The target was a PadR family transcriptional regulator from Halobacteria.

Target sequence: MRSDLSAAEVHELRQDVSKFQTRILEILAEEDRYGLAVKRELEDYYGEKVNHGRLYPNLDGLIDYGLVEKSQLDRRTNNYELTDAGRAFVENDLEWQNSHANEDNGGGE

Starting nanobody, numbered sequentially along the chain: QVQLVESGGGLVQAGGSLRLSCAASGFTVSEKYMAWYRQAPGKEREWVAAIIRSGGRTKYADSVKGRFTISRDNAKNTVYLQMNSLKPEDTAVYYCYVVKKRSYWGQGTQVTVSA

Predicted starting complex, target first:
């Protein structure tokens, strides 16, 4: 319910977290995934190829910020999942976007 | 098992300095995002400073920039918050924070800055 991240920390991280990385966080908010699955979801979103040289440095950056945790599923496969902070970041970003974008929340119906 | 133990709080006059320590166990401090938060009576817990895993880059809340410095000592597996030019509004319980999969908090250390 209440986010562990403060508005000030989200603001500072938002300055460092790219839009591409935000999409990765949103993808992982649905469920944890291995790297190839993240790649395919991004390609579906952008309608173009996403290469390894772009994807994995961006995942590492998210791990650096404590928003994503990596674990090894086997010798060749790593799983990626949101941390509690990553989930809070996504939740705070959505609330921030809604407060700045419009006031139509459907819930009024 | 992750444990965070804060120390170094106390009573200090405005303009004074304190150094807080966060001794960590169950993980390596240089491999994780770590932060300090604070909570004053009746207020929301607020983020103060962070040290980012890669490269050791630091970030600060606007209210403490230029006065506070976060650092880590990998040999002691400890994170510090050097607080200079303290003001009464810095009065709060200060919490150490780490995130692995889950978020972990220390028990807190009280800082009281008298006018």
């Amino acid at each position: 319910m209440r986010s562990d991240l403060s508005a000030a920390e989200v603001h500072e991280l938002r300055q460092d977290v790219s839009k591409f990385q935000t999409r990765i966080l949103e993808i992982l908010a649905e469920e944890d995934r291995y790297g190839l699955a993240v790649k395919r979801e991004l390609e579906d979103y952008y309608g173009e190829k996403v290469n390894h040289g772009r994807l994995y440095p961006n995942l590492d950056g998210l791990i650096d910020y404590g928003l994503v945790e990596k674990s090894q599923l086997d010798r060749r496969t790593n799983n990626y999942e949101l941390t509690d902070a990553g989930r809070a970041f996504v939740e705070n970003d959505l609330e921030w976007q809604n407060s700045h974008a419009n006031e139509d929340n459907g819930g009024g119906e | 098992q992750v444990q965070l133990v804060e120390s170094g709080g106390g009573l200090v006059q405005a303009g004074g300095s304190l150094r807080l320590s966060c001794a960590a166990s169950g993980f390596t401090v240089s491999e994780k995002y770590m932060a300090w938060y604070r909570q004053a009576p009746g207020k929301e817990r607020e983020w103060v400073a962070a040290i980012i895993r890669s490269g050791g880059r630091t970030k600060y809340a606007d209210s403490v920039k230029g006065r506070f410095t976060i650092s880590r000592d990998n040999a002691k597996n400890t994170v510090y918050l050097q607080m200079n030019s303290l003001k009464p509004e810095d009065t709060a319980v200060y919490y150490c924070y780490v995130v692995k999969k889950r978020s972990y908090w220390g028990q807190g250390t009280q800082v009281t800055v008298s006018a």

Every structure and binding effect described here was predicted by computation, and none was measured.

The first candidate made three replacements in the binder's CDR2, I52→L/R53→K/K59→Y. I52 had rested on the target's D64 and Y65, R53 had touched its I63 and formed a salt bridge and backbone hydrogen bond with D64, and K59 had paired with its E12 and D16. The mutant was predicted to bind less avidly than the parent sequence and was set aside. It had no reliable pose. Losing a positive charge beside two acids may have hurt, but the three effects could not be separated.

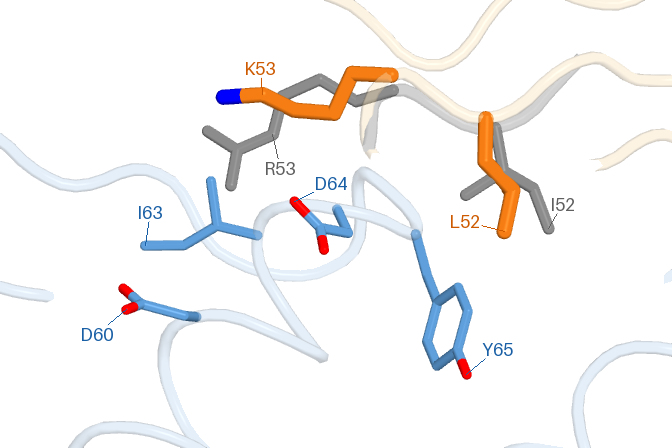
R53→K and I52→L, laid onto the earlier design's pose near target D60, I63, D64 and Y65, with old side chains gray, new ones orange and target residues blue. In every panel, a dashed line is a polar contact in that particular model; the description keeps to bonds found in a majority of the models.

Next came Y97→F in CDR3, where the tyrosine only grazed the target's A85. The modelled complex was looser than with the parent sequence, so the tyrosine stayed. No dependable pose emerged, and so faint a contact did not explain why the hydroxyl mattered.

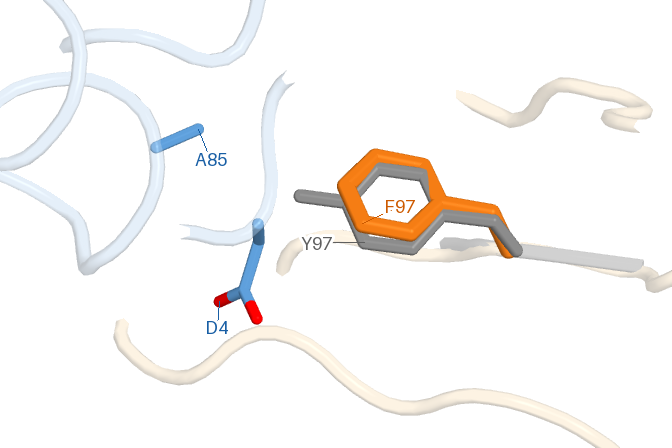
Y97→F beside target D4 and A85.

Also in CDR3, R102→H replaced an arginine that hardly reached the target's D84. This variant was expected to bind more tightly, and it became the parent sequence. The histidine lay against D84 and hydrogen-bonded to it, although the binder's Y33 and V99 stopped packing on target E9 and A85, respectively. The shorter side chain probably placed its polar group better for that aspartate.

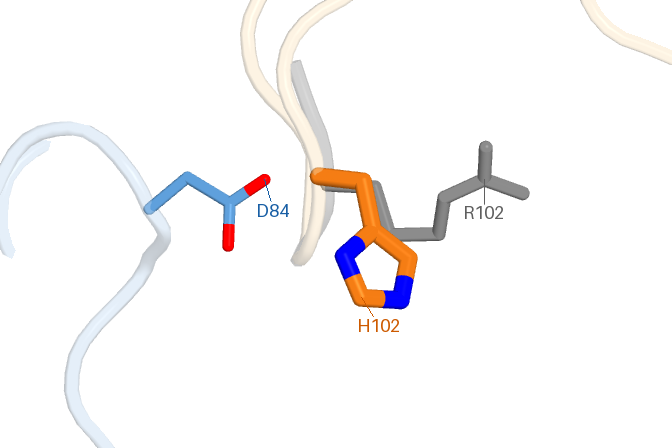
R102→H beside target D84.

Y97→L exchanged the ring that skimmed the target's A85 for a branched hydrocarbon. The prediction marked it as strongly affinity-lowering, and it was dropped. With no trustworthy pose to inspect, one could only suspect that a purely nonpolar side chain suited this position poorly.

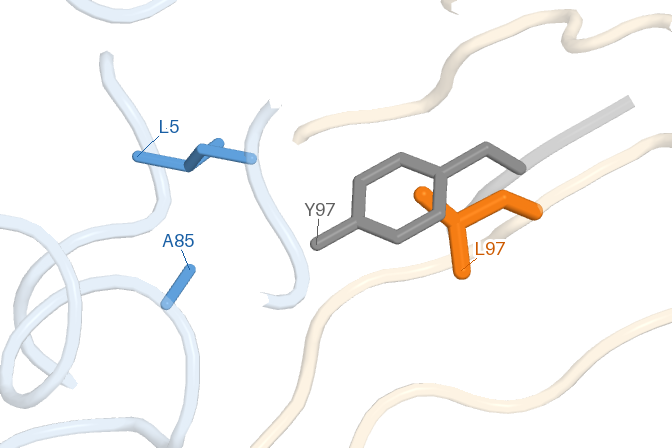
Y97→L near target L5 and A85.

Y97→F was then tried with H102 in place, the tyrosine still only brushing the target's A85. Carrying it, the modelled complex appeared far less stable than with the parent sequence, and it was rejected again. The pose remained uncertain, and the result reinforced the suspicion that position 97 needed a polar group.

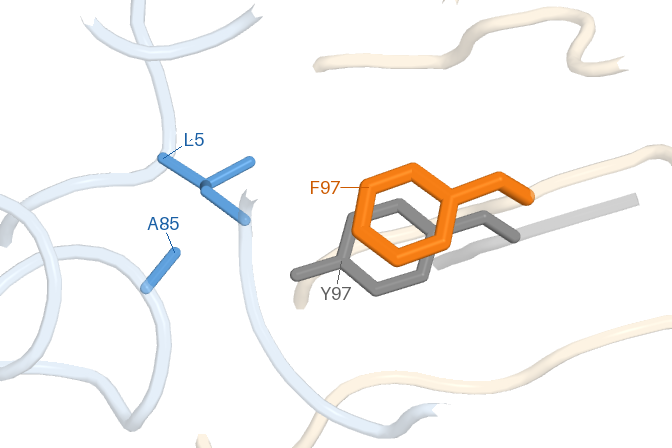
Y97→F near target L5 and A85.

Another candidate combined Y97→Q/V99→I/S103→E in CDR3. Y97 had been marginally in touch with the target's A85, V99 had sat on its G66 and T83, and the backbone of S103 had hydrogen-bonded to its D84. The mutant was predicted to bind much less avidly and was discarded. No convincing pose was found. A glutamate near D84 might have been repelled, though any of the three could have been responsible.

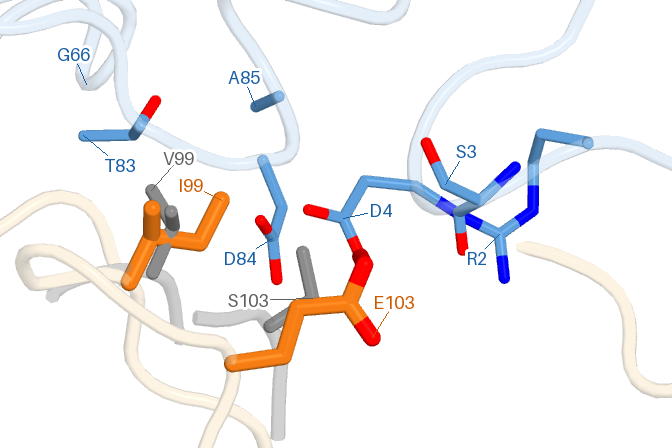
V99→I and S103→E with target R2, S3, D4, G66, T83, D84 and A85.

In CDR1, Y33→V removed a tyrosine that hydrogen-bonded to the target's E9 and lay against its Y65 and G66. The computed complex was far looser than with the parent sequence, which was retained. The variant could not be placed reliably; valine presumably offered neither the reach nor the hydrogen bond.

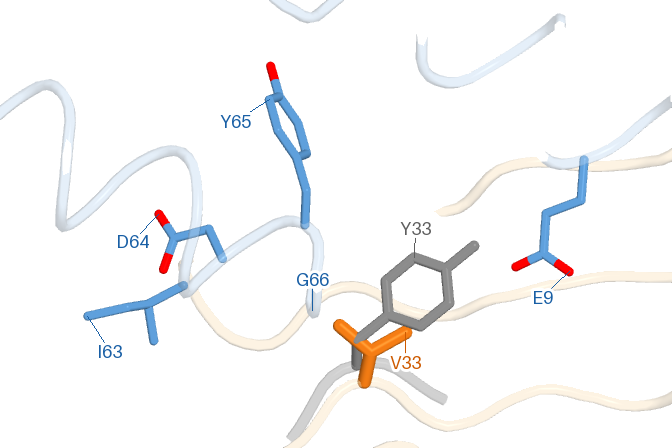
Y33→V with target E9, I63, D64, Y65 and G66.

R53→V took away the CDR2 arginine that contacted the target's I63 and held its D64 through both a salt bridge and the backbone. The variant was expected to bind about as tightly as the parent sequence and was not adopted. Valine kept only the packing on D64, suggesting that the arginine's other contacts added little overall.

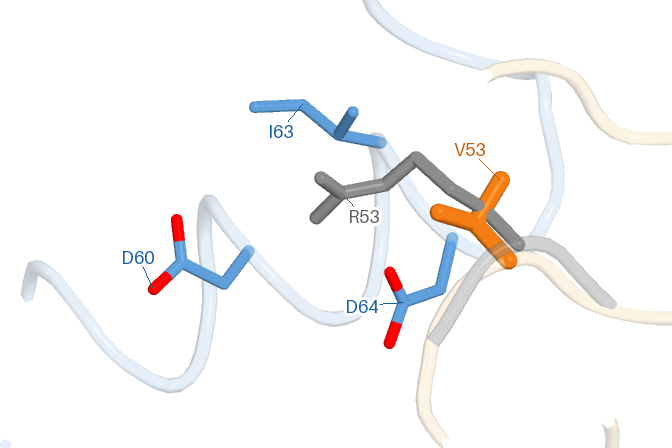
R53→V with target D60, I63 and D64.

Y97→R put a positive charge in place of the tyrosine at the edge of the target's A85. It was predicted to be affinity-enhancing and was carried forward. The arginine formed a salt bridge with the target's E9 and a hydrogen bond to the backbone of its D4. The binder's Y37 gained contacts with target S6, and Y33 packed on E9 again, while S103 lost its bond to target D84. A long, basic donor apparently suited this acidic stretch, where phenylalanine and leucine could offer no polar bonds.

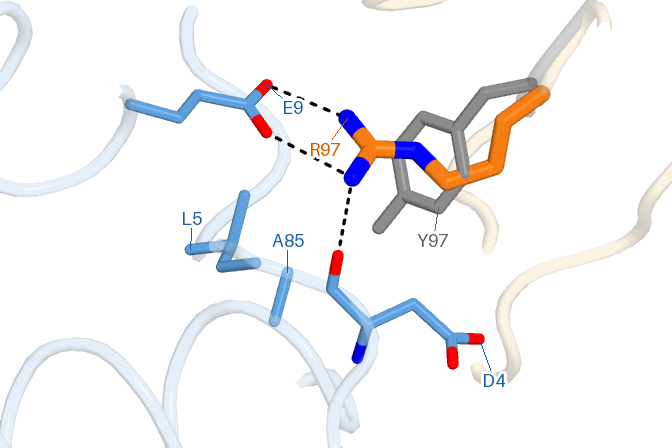
Y97→R with target D4, L5, E9 and A85.

I52→Q made a polar residue of the CDR2 isoleucine lying on the target's D64 and Y65. Carrying it, the predicted complex appeared less stable, and the parent sequence stood. Glutamine kept Y65 and hydrogen-bonded to target D16 but left D64. The binder's R53 gained a bond to the backbone of target D60, and R57 lost one to Y65. The new bonds perhaps did not repay the lost contacts and the cost of burying an amide.

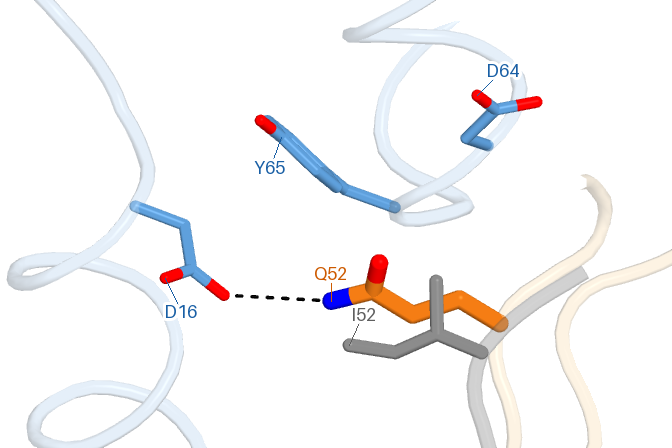
I52→Q with target D16, D64 and Y65.

V99→S shrank a CDR3 valine that by now touched the target's G66, T83 and A85. The mutant was predicted to bind much as the parent sequence did, so valine stayed. Serine touched only G66, which suggested that the other two contacts were dispensable.

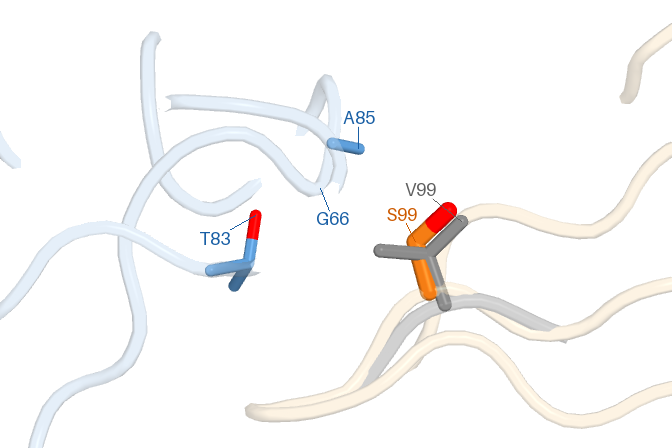
V99→S with target G66, T83 and A85.

I52→A trimmed the side chain resting on the target's D64 and Y65 to a methyl group. The modelled complex was tighter, and this candidate became the parent sequence. Alanine kept both contacts, while the binder's R53 and S54 gained backbone hydrogen bonds to D64 and R53 also bonded to the backbone of target D60. Less bulk probably let the loop settle closer to the helix than isoleucine or glutamine had.

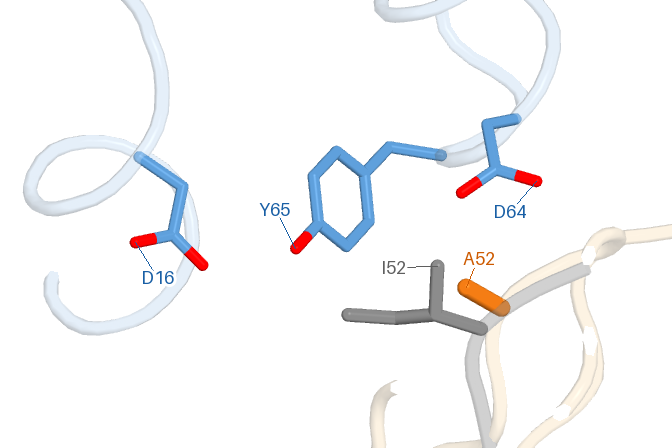
I52→A with target D16, D64 and Y65.

Y33→F deleted only the hydroxyl from a tyrosine that hydrogen-bonded to the target's E9 and nestled against its E9, L13, Y65 and G66. The variant was expected to bind far more weakly than the parent sequence and was abandoned. It had no credible pose despite keeping the ring, pointing to the bond with E9 as a likely anchor.

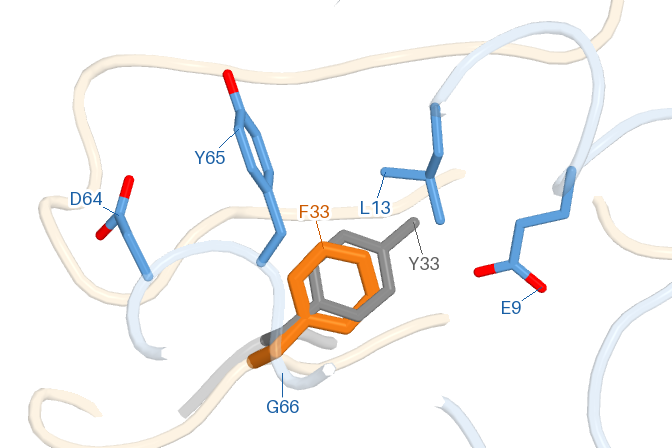
Y33→F with target E9, L13, D64, Y65 and G66.

Y33→G removed that whole side chain from among the target's E9, L13, Y65 and G66. It was computed to be strongly affinity-lowering and was not kept. The pose was again unresolved. Like valine and phenylalanine, glycine had no side-chain donor for E9, and it gave up the packing too.

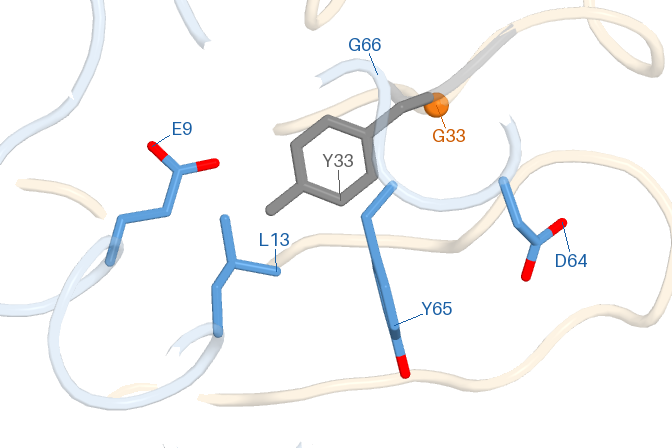
Y33→G, laid onto the earlier design's pose, with target E9, L13, D64, Y65 and G66.

S54→G/R57→K/R97→K spanned CDR2 and CDR3. S54 had hydrogen-bonded to the target's D64 through side chain and backbone, R57 had only just reached its Y65, and R97 had engaged its D4 and E9. Carrying these replacements, the modelled complex appeared more stable, and all three entered the parent sequence. G54 made no lasting contact, K57 formed a salt bridge with target D16, and K97 kept only the bond to the D4 backbone. The binder's Y37 let go of target S6, and R53 of D60. The new salt bridge may have outweighed these losses, but no replacement was tested alone.

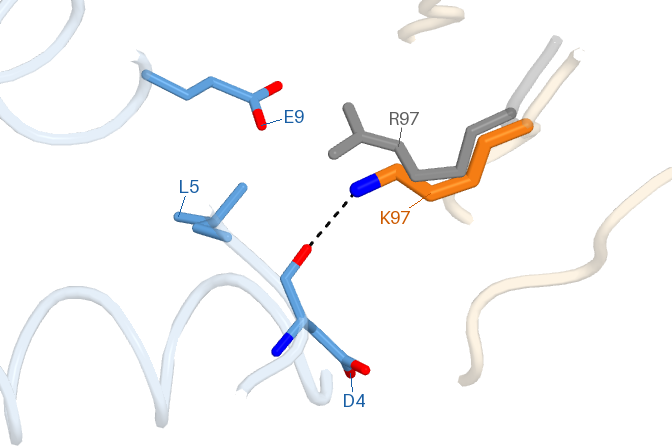
R97→K with target D4, L5 and E9.

V99→H placed a ring where valine met the target's G66 and T83. The mutant was predicted to bind less avidly than the parent sequence and was left behind. Histidine touched G66 and A85 instead, and the binder's Y37 regained a bond to target S6, but K59 came off target Y65 and K101 lost its bond to the backbone of target L82. Since serine had been tolerated, the extra bulk was the likely problem.

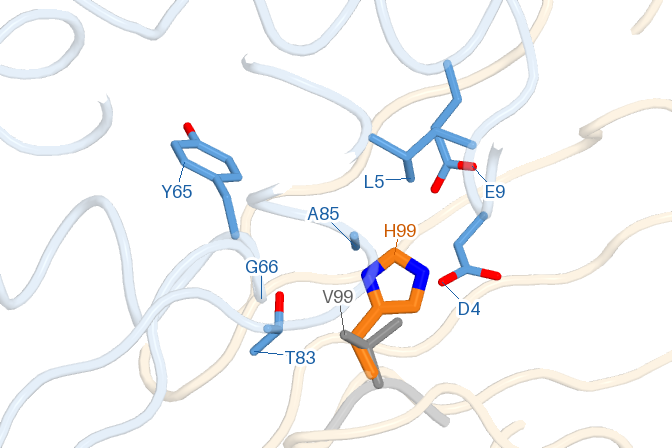
V99→H with target D4, L5, E9, Y65, G66, T83 and A85.

The best design therefore carried I52→A/S54→G/R57→K/Y97→K/R102→H. It had a confidently modelled interface and was predicted to bind far better than the starting nanobody.

Final sequence: QVQLVESGGGLVQAGGSLRLSCAASGFTVSEKYMAWYRQAPGKEREWVAAIARGGGKTKYADSVKGRFTISRDNAKNTVYLQMNSLKPEDTAVYYCKVVKKHSYWGQGTQVTVSA

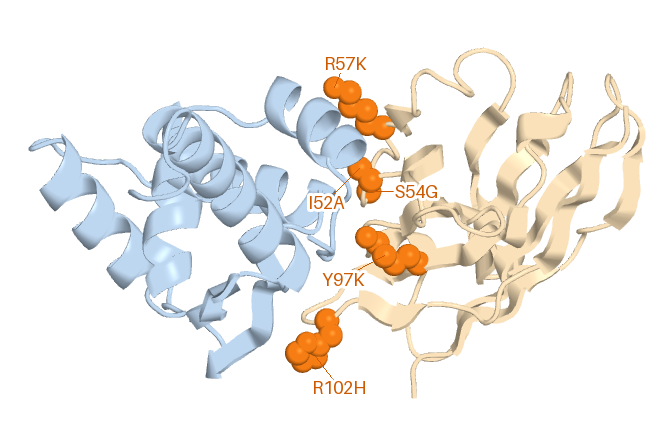
The whole final complex, with the target pale blue, the binder pale orange and the side chains that differ from the start as orange spheres.

On this acidic surface, the predictions favored well-placed hydrogen-bond donors and positive charges. Above all they favored the binder's Y33, with its hydroxyl on target E9 and its ring against L13, Y65 and G66. They preferred arginine or lysine at 97, reaching the target's D4 backbone, histidine at 102 against its D84, and alanine at 52 against its D64 and Y65. Binder lysines 32, 57, 59 and 65 paired with target E69, D16 and E12, while Y37, W47 and K101 added further contacts, though none of these was tested singly. Position 53 tolerated valine, and 99 tolerated serine. The predictions argued against losing the tyrosine at 33, nonpolar side chains at 97, glutamine at 52 and a bulky ring at 99.